Mutating a nanobody against a GAF domain-containing protein from a Thiotrichaceae bacterium

Target sequence: MLILQEITFLISNQASLQQVFKKSLEGIVKGVGFERAMLSLISPDRSHYSARLVLGERSSLLQDYFNFPINEEHDIFSKVLMEGSELLIEDISEAGWRQVTREDFLEKCGANSLIIASLRLGSKAIGFIYADNGVSHQPISAEQYRGFIQFVAQARLAIQVGAASRR

Starting nanobody (the binder, numbered sequentially like the target): EVQLVESGGGLVQPGGSLRLSCAASGGTSIPYLMGWFRQAPGKEREFVAAIVETINLTAYADSVKGRFTISADNSKNTAYLQMNSLKPEDTAVYYCAKYGSSSGPDWGQGTLVTVSS

Here is the predicted structure of the unmutated complex.
């Protein structure tokens, strides 16, 4: 019996968790001031991840782009998802970041900076929250970073509380 | 204030090995990308290797794959570059860089590696 089945059940049947995720993206875009935000979730069979909620101008680009098989060797998004971390990419075109990011990201998504934070239940990956400043290319400030982390912390807590209330 | 200090450079014969270190000090840096770059005389600075330690992700330039290995020790805030099977073409000043802050990358002062018989 996989903990993933339990997590999937909690998310799909817990309106309050879905509302917390939506509120978290709203807080990130409208409160903190990011131009776009996205929630990505791992598929039930754990073979893929895909965008499930998007918010902000031209966020359909994120929806269209984020649908990938999990690739822990070459895909930085899969690595963040599976390793359970937070990552700020201040400029994807910088020589160092360009070496480890997906080649088509800048062209397809139109952002050169981004921040990602994983969502987990215990040791099991369930998804990540993503934010950027879109095609305006505004740098992600320290205030934006802190605000992002605060909203992600609320989402992470809601996941743990939801699991605990299910026993 | 973040400071990056490279060490471990020197003179070595072709086929030899060196291990470079990049120690970070100052600040309360969040886990990030550490990179090694090099610049030979009369050439542009070029990428060598990178690591994002918190997610176990590494990348290498094609010219060093299989010969160089990047690693990190979080307890010492240090990144390493193990350079094996060195060639005269590897002669360069090697720089480390730290990415992941909103103000752009921080750079070290460099350490010279000379591969010569």

All structures and binding effects below were computed, so however plausible they sound, they are predictions and not measurements.

1. Grafting L33V onto the starting design, the first incumbent, greatly loosened its predicted grip. The binder's Leu33, in CDR1, had rested against the target's helical residues Gly96, Trp97 and Val100, but the variant could not be placed reliably. Valine is shorter and probably failed to reach this nonpolar patch.

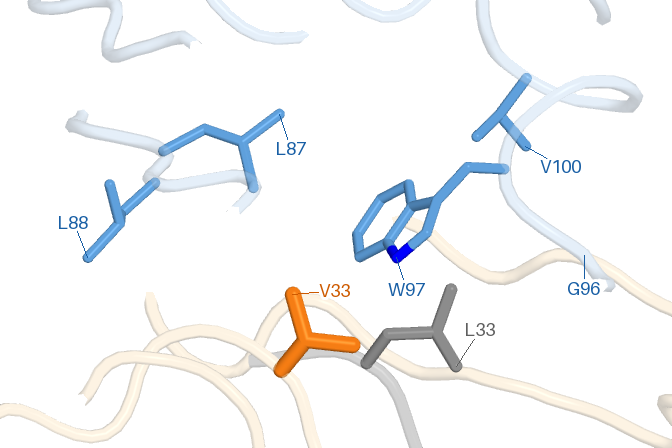
L33V beside target Gly96, Trp97 and Val100, with the old side chain gray, the new one orange and target residues blue. Throughout, dashed lines are the polar contacts of just the one model drawn; only those that persist from model to model count as bonds in the text.

2. With Y99S, the binder was predicted to bind far more loosely. Its Tyr99, in CDR3, had lain against the target's Glu94, Gly96 and Trp97 and hydrogen-bonded to the Gly96 backbone. No dependable complex emerged with serine, which kept a hydroxyl but presumably missed the ring's reach and surface.

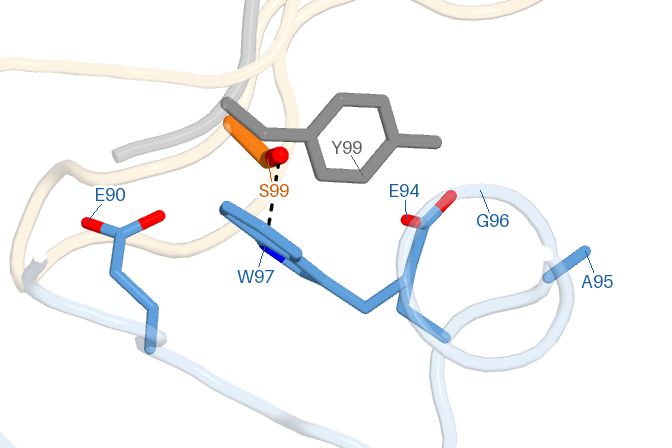
Y99S with target Glu94, Gly96 and Trp97.

3. The Y99V variant was compared with the incumbent, and its predicted binding was judged far worse. The binding arrangement was again uncertain. Since neither a small polar nor a small hydrophobic residue replaced the binder's Tyr99, the large, flat ring probably mattered.

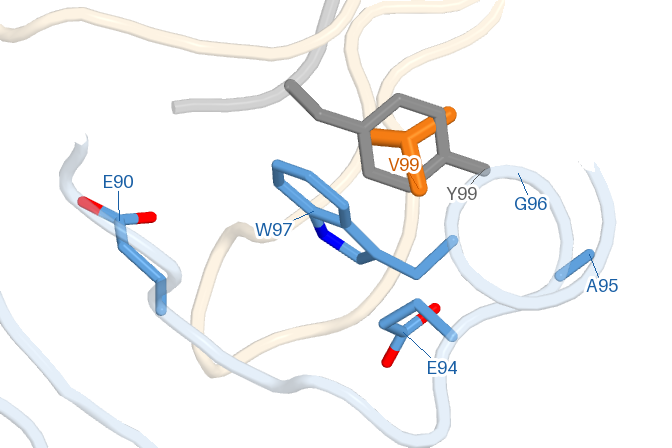
Y99V with target Glu94, Gly96 and Trp97.

4. Against the target, the T54Y variant was predicted to perform far worse than the incumbent. The binder's Thr54, in CDR2, had only grazed the target's Glu83 and Ser85, and the variant found no convincing orientation. A rigid ring may have fitted this polar edge badly, though such faint contacts did not explain the size of the loss.

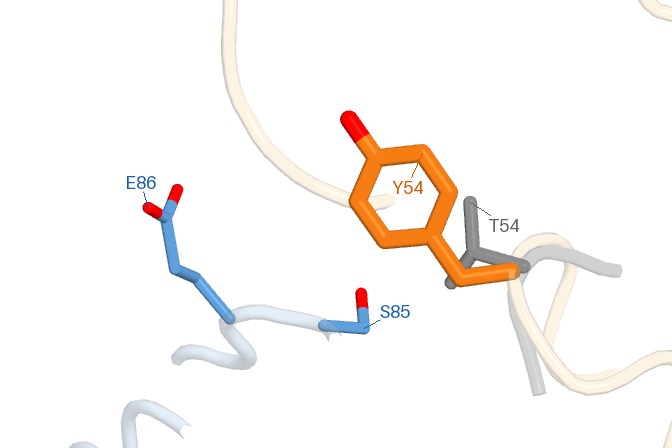
T54Y near target Ser85 and Glu86, with the variant laid onto the earlier design's pose.

5. The L57F variant was predicted to bind better and became the incumbent. The binder's Leu57, in CDR2, had touched the target's Ile76, Lys79 and Val100. Phenylalanine kept these and extended onto the loop at Glu73, His74 and Asp75. That wider coverage apparently outweighed losing the contact of binder Ile55 with target Val80 and the backbone hydrogen bond from binder Asn56 to target Lys79.

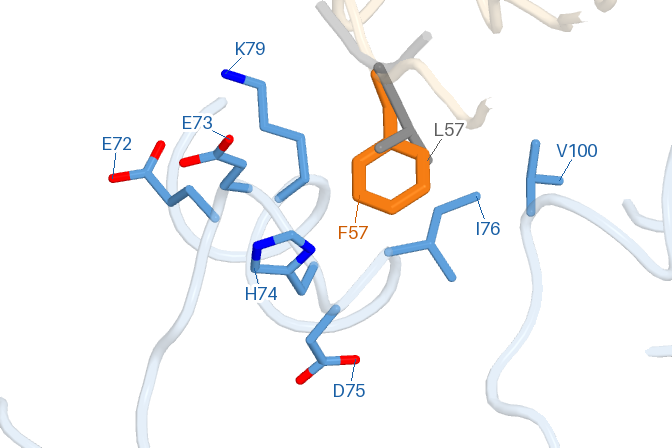
L57F with target Glu73, His74, Asp75, Ile76, Lys79 and Val100.

6. Adding L33S to the incumbent sharply weakened its predicted hold. Where the binder's Leu33 had covered the target's Gly96, Trp97 and Val100, serine gave no trustworthy complex. Together with the valine result, this suggested that the patch needed a hydrophobic side chain with leucine's reach.

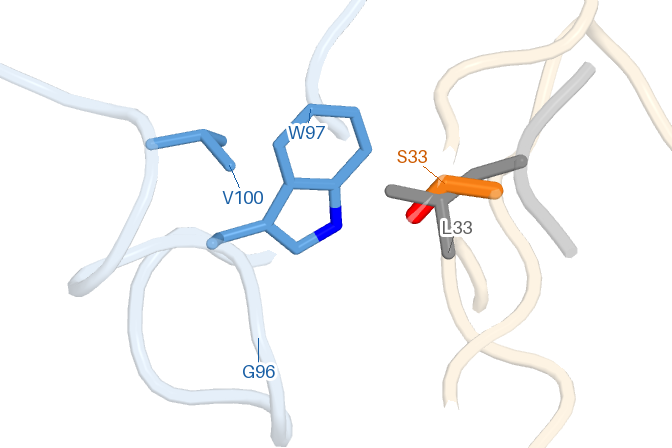
L33S with target Gly96, Trp97 and Val100.

7. With Y32N in place, the binder was expected to bind about as before, and the incumbent stayed. Tyrosine and asparagine at this CDR1 position both merely brushed the target's Trp97. Unlike its neighbor Leu33, the binder's Tyr32 seemed to contribute little.

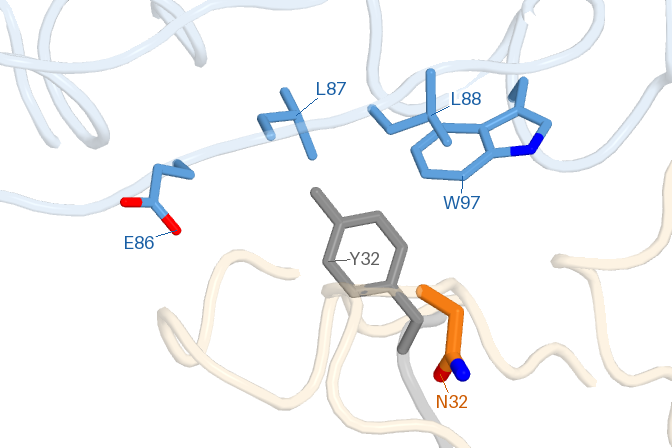
Y32N near target Leu87, Leu88 and Trp97.

8. When F57W was set against the incumbent, its predicted binding came out far worse. Tryptophan touched the same target residues as the binder's Phe57 and added a hydrogen bond to the Val100 backbone, while binder Pro31 gained contact with target Tyr145. These contacts did not account for the loss. Possibly the larger ring fitted only with strain.

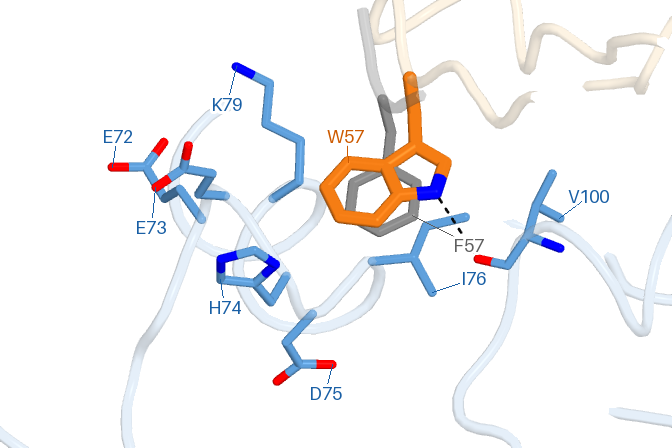
F57W with target Glu73, His74, Asp75, Ile76, Lys79 and Val100.

9. The variant combining Y32R and F57W performed worse than the incumbent in the prediction. The binder's Trp57 made the same contacts as in the previous variant. Its Arg32 traded tyrosine's faint touch on target Trp97 for contact with Leu88 and a salt bridge to Glu90, and its Ala59 settled against target Gln99. The loss was smaller than with F57W alone, so the arginine may have compensated in part, but it was never tried by itself.

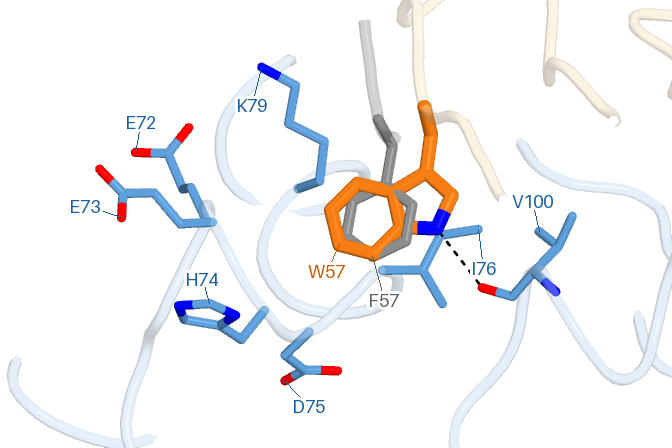
The F57W mutation of this variant, with target His74, Ile76, Lys79 and Val100.

10. The P31T variant bound better in the model and took over as incumbent, keeping L57F. The binder's Pro31, in CDR1, had made no lasting contact. Threonine lay against the target's strand residues Leu87 and Leu88 and hydrogen-bonded to the Leu88 backbone. It likely suited this strand because it offers both a methyl group for the leucines and hydrogen-bond donors, which proline lacks.

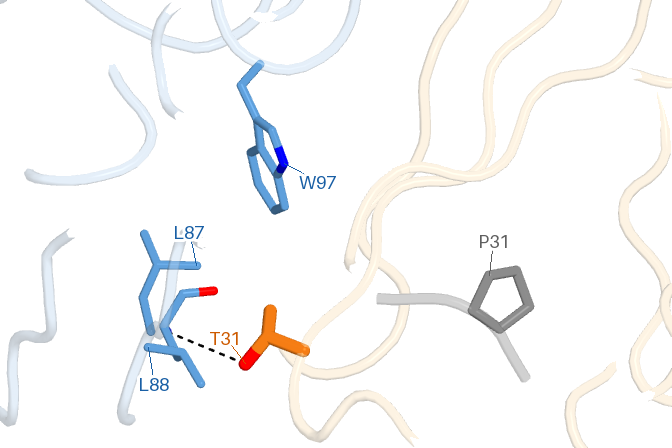
P31T with target Leu87, Leu88 and Trp97, with the old binder laid onto the new pose.

11. Introducing F57K and S102R together greatly loosened the predicted grip. The binder's Phe57 had spanned target Glu73 to Ile76, plus Lys79 and Val100, while its Ser102 in CDR3 had only skimmed target Glu90. The variant had no well-defined placement. Swapping the ring for a positive charge near target Lys79 was a plausible cause, but the two mutations were not separated.

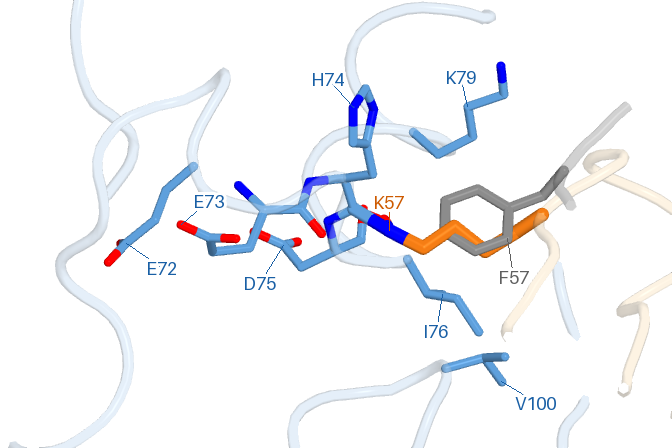
The F57K mutation of this variant, with target Glu73, Asp75, Ile76, Lys79 and Val100.

12. Once T54R and A59R were introduced in CDR2, the binder was predicted to bind more tightly, and this variant became the incumbent. The binder's Thr54 had had no stable partner, whereas Arg54 formed a salt bridge with target Glu86. Its Ala59 had only grazed target Gln99 and Val100, whereas Arg59 lay against His74 and Val100 and hydrogen-bonded to the backbone of Glu73 and His74. Binder Phe57 lost contact with target Glu73. Long, flexible, positive side chains plausibly suited these acidic margins, which would also explain why position 54 accepted arginine but not tyrosine. Neither mutation could be credited individually.

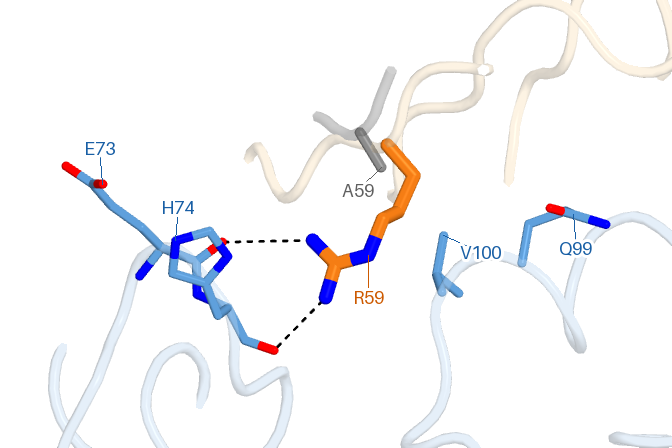
The A59R mutation of this variant, with target Glu73, His74, Gln99 and Val100.

13. The G104R variant was weighed against the incumbent, and its computed binding was worse. Like glycine, arginine at this CDR3 position hardly met the target's Glu94, and no salt bridge formed. Binder Pro105 gained contact with that glutamate, but binder Thr31 lost its hydrogen bond to target Leu88. Replacing a flexible glycine may have shifted the loop and with it the fit.

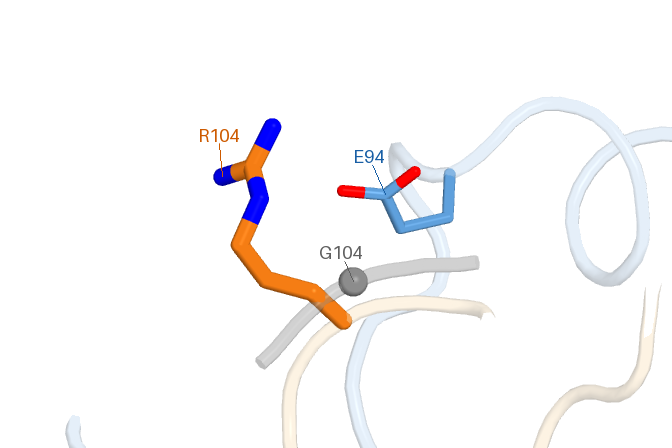
G104R near target Glu94.

14. The variant with Y99S and G100S was predicted to fare far worse than the incumbent. Of the contacts that the binder's Tyr99 had made with target Glu94, Gly96 and Trp97, serine kept only Trp97. Binder position 100 stayed marginal, near target Glu90. Elsewhere, the binder's Thr31 lost its bond to Leu88, its Val52 left Val100, and its Arg59 exchanged the Glu73 backbone for that of Gln99. Y99S had been very costly alone on the starting design, making it the likelier cause.

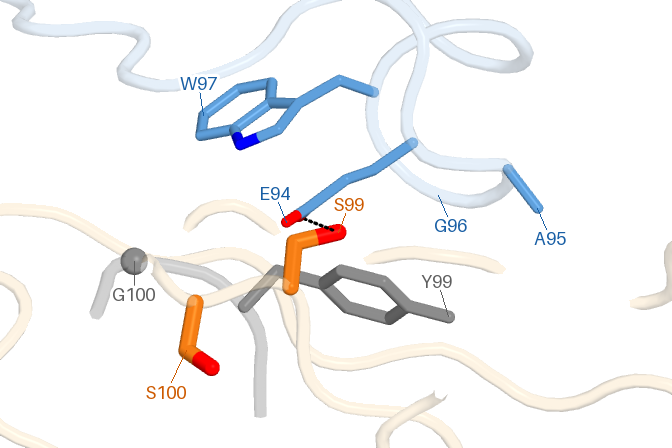
Y99S and G100S with target Glu94, Ala95, Gly96 and Trp97.

15. The variant carrying I30R and V52I was predicted to bind about as well, so the incumbent remained. In CDR1, the binder's Arg30 kept isoleucine's contact with target Tyr145 and added Leu88. In CDR2, its Ile52 kept valine's contacts with target Trp97 and Val100 and added Ile76 and Leu87, while its Pro105 met Glu94. However, the binder's Arg54 lost its salt bridge, its Ile55 left target Ile76, and its Thr31 moved its hydrogen bond from Leu88 to Glu86. Gains and losses apparently canceled.

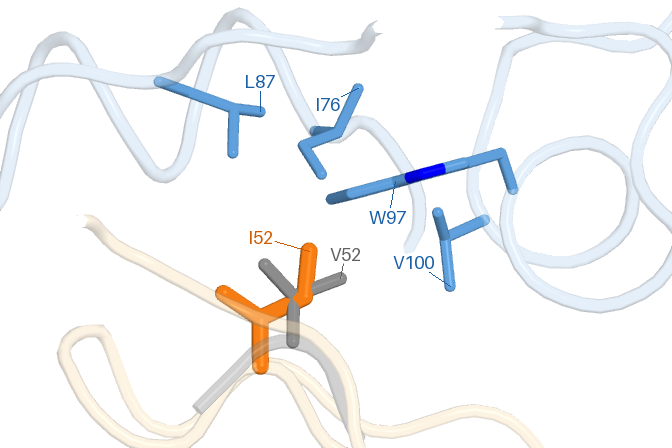
The V52I mutation of this variant, with target Ile76, Leu87, Trp97 and Val100.

16. Grafting P105A onto the incumbent loosened its predicted grip. Both residues at this CDR3 position only skimmed the target's Glu94. Farther off, binder Val52 lost contact with target Trp97 and Val100, although binder Arg59 gained a hydrogen bond to the target's Gln99 backbone. Proline's rigidity may have helped seat the binder indirectly.

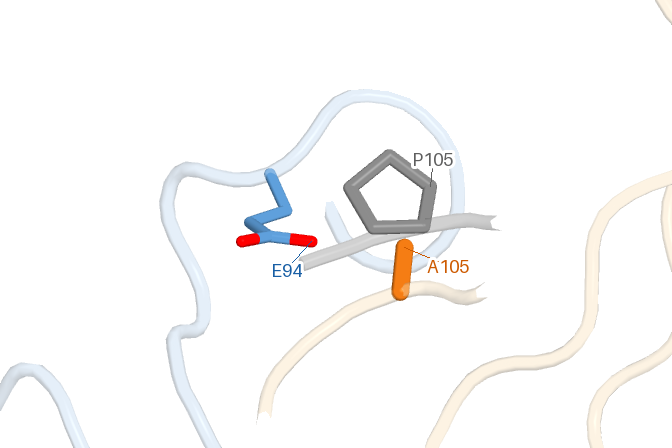
P105A near target Glu94.

17. With I30R alone, predicted binding was essentially unchanged, and the incumbent was kept. The binder's Ile30 had touched target Tyr145, and arginine leaned on Leu88 instead, apparently an even trade. This also suggested that V52I had made little net difference in variant 15.

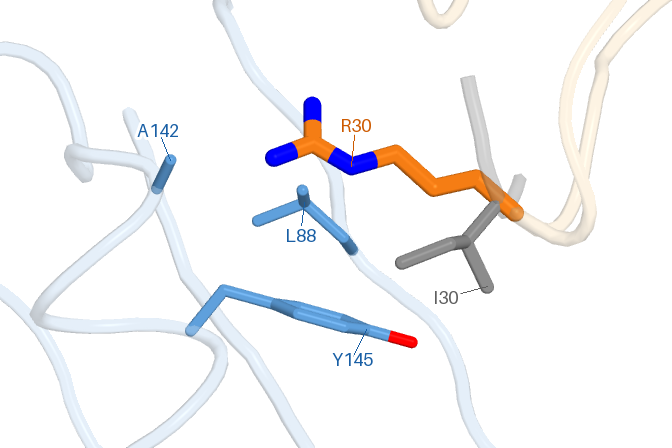
I30R with target Leu88, Ala142 and Tyr145.

The best design overall was variant 12, carrying P31T, T54R, L57F and A59R. It was predicted to bind far better than the starting nanobody, with a confidently modelled interface.

Final sequence: EVQLVESGGGLVQPGGSLRLSCAASGGTSITYLMGWFRQAPGKEREFVAAIVERINFTRYADSVKGRFTISADNSKNTAYLQMNSLKPEDTAVYYCAKYGSSSGPDWGQGTLVTVSS

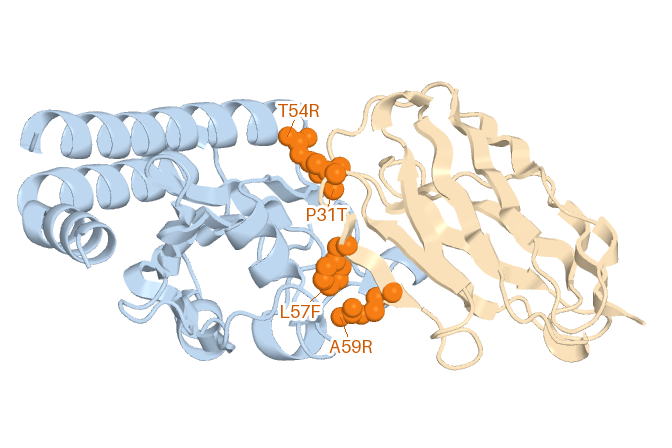
The whole final complex, with the target pale blue, the binder pale orange and the side chains that differ from the start shown as orange spheres.

For this target, the predictions favored firm coverage of the patch around its Gly96, Trp97 and Val100, supplied by the binder's Leu33 and Tyr99 with Val52 alongside. At binder position 57 they favored phenylalanine, over both leucine and tryptophan, against target His74, Asp75, Ile76 and Lys79. Around this core they favored polar groups with definite partners: binder Thr31 on the target's Leu88 backbone and, tested only as a pair, Arg54 on Glu86 and Arg59 on the Glu73 and His74 backbone. Binder positions 30 and 32 appeared more forgiving.

The predictions argued against shrinking the binder's Leu33 or Tyr99, placing tyrosine at 54 or tryptophan at 57, and combining lysine at 57 with arginine at 102. They also favored keeping its Gly104 and Pro105, which seemed to matter despite making little contact. A nearby target glutamate was not, by itself, reason enough to add an arginine.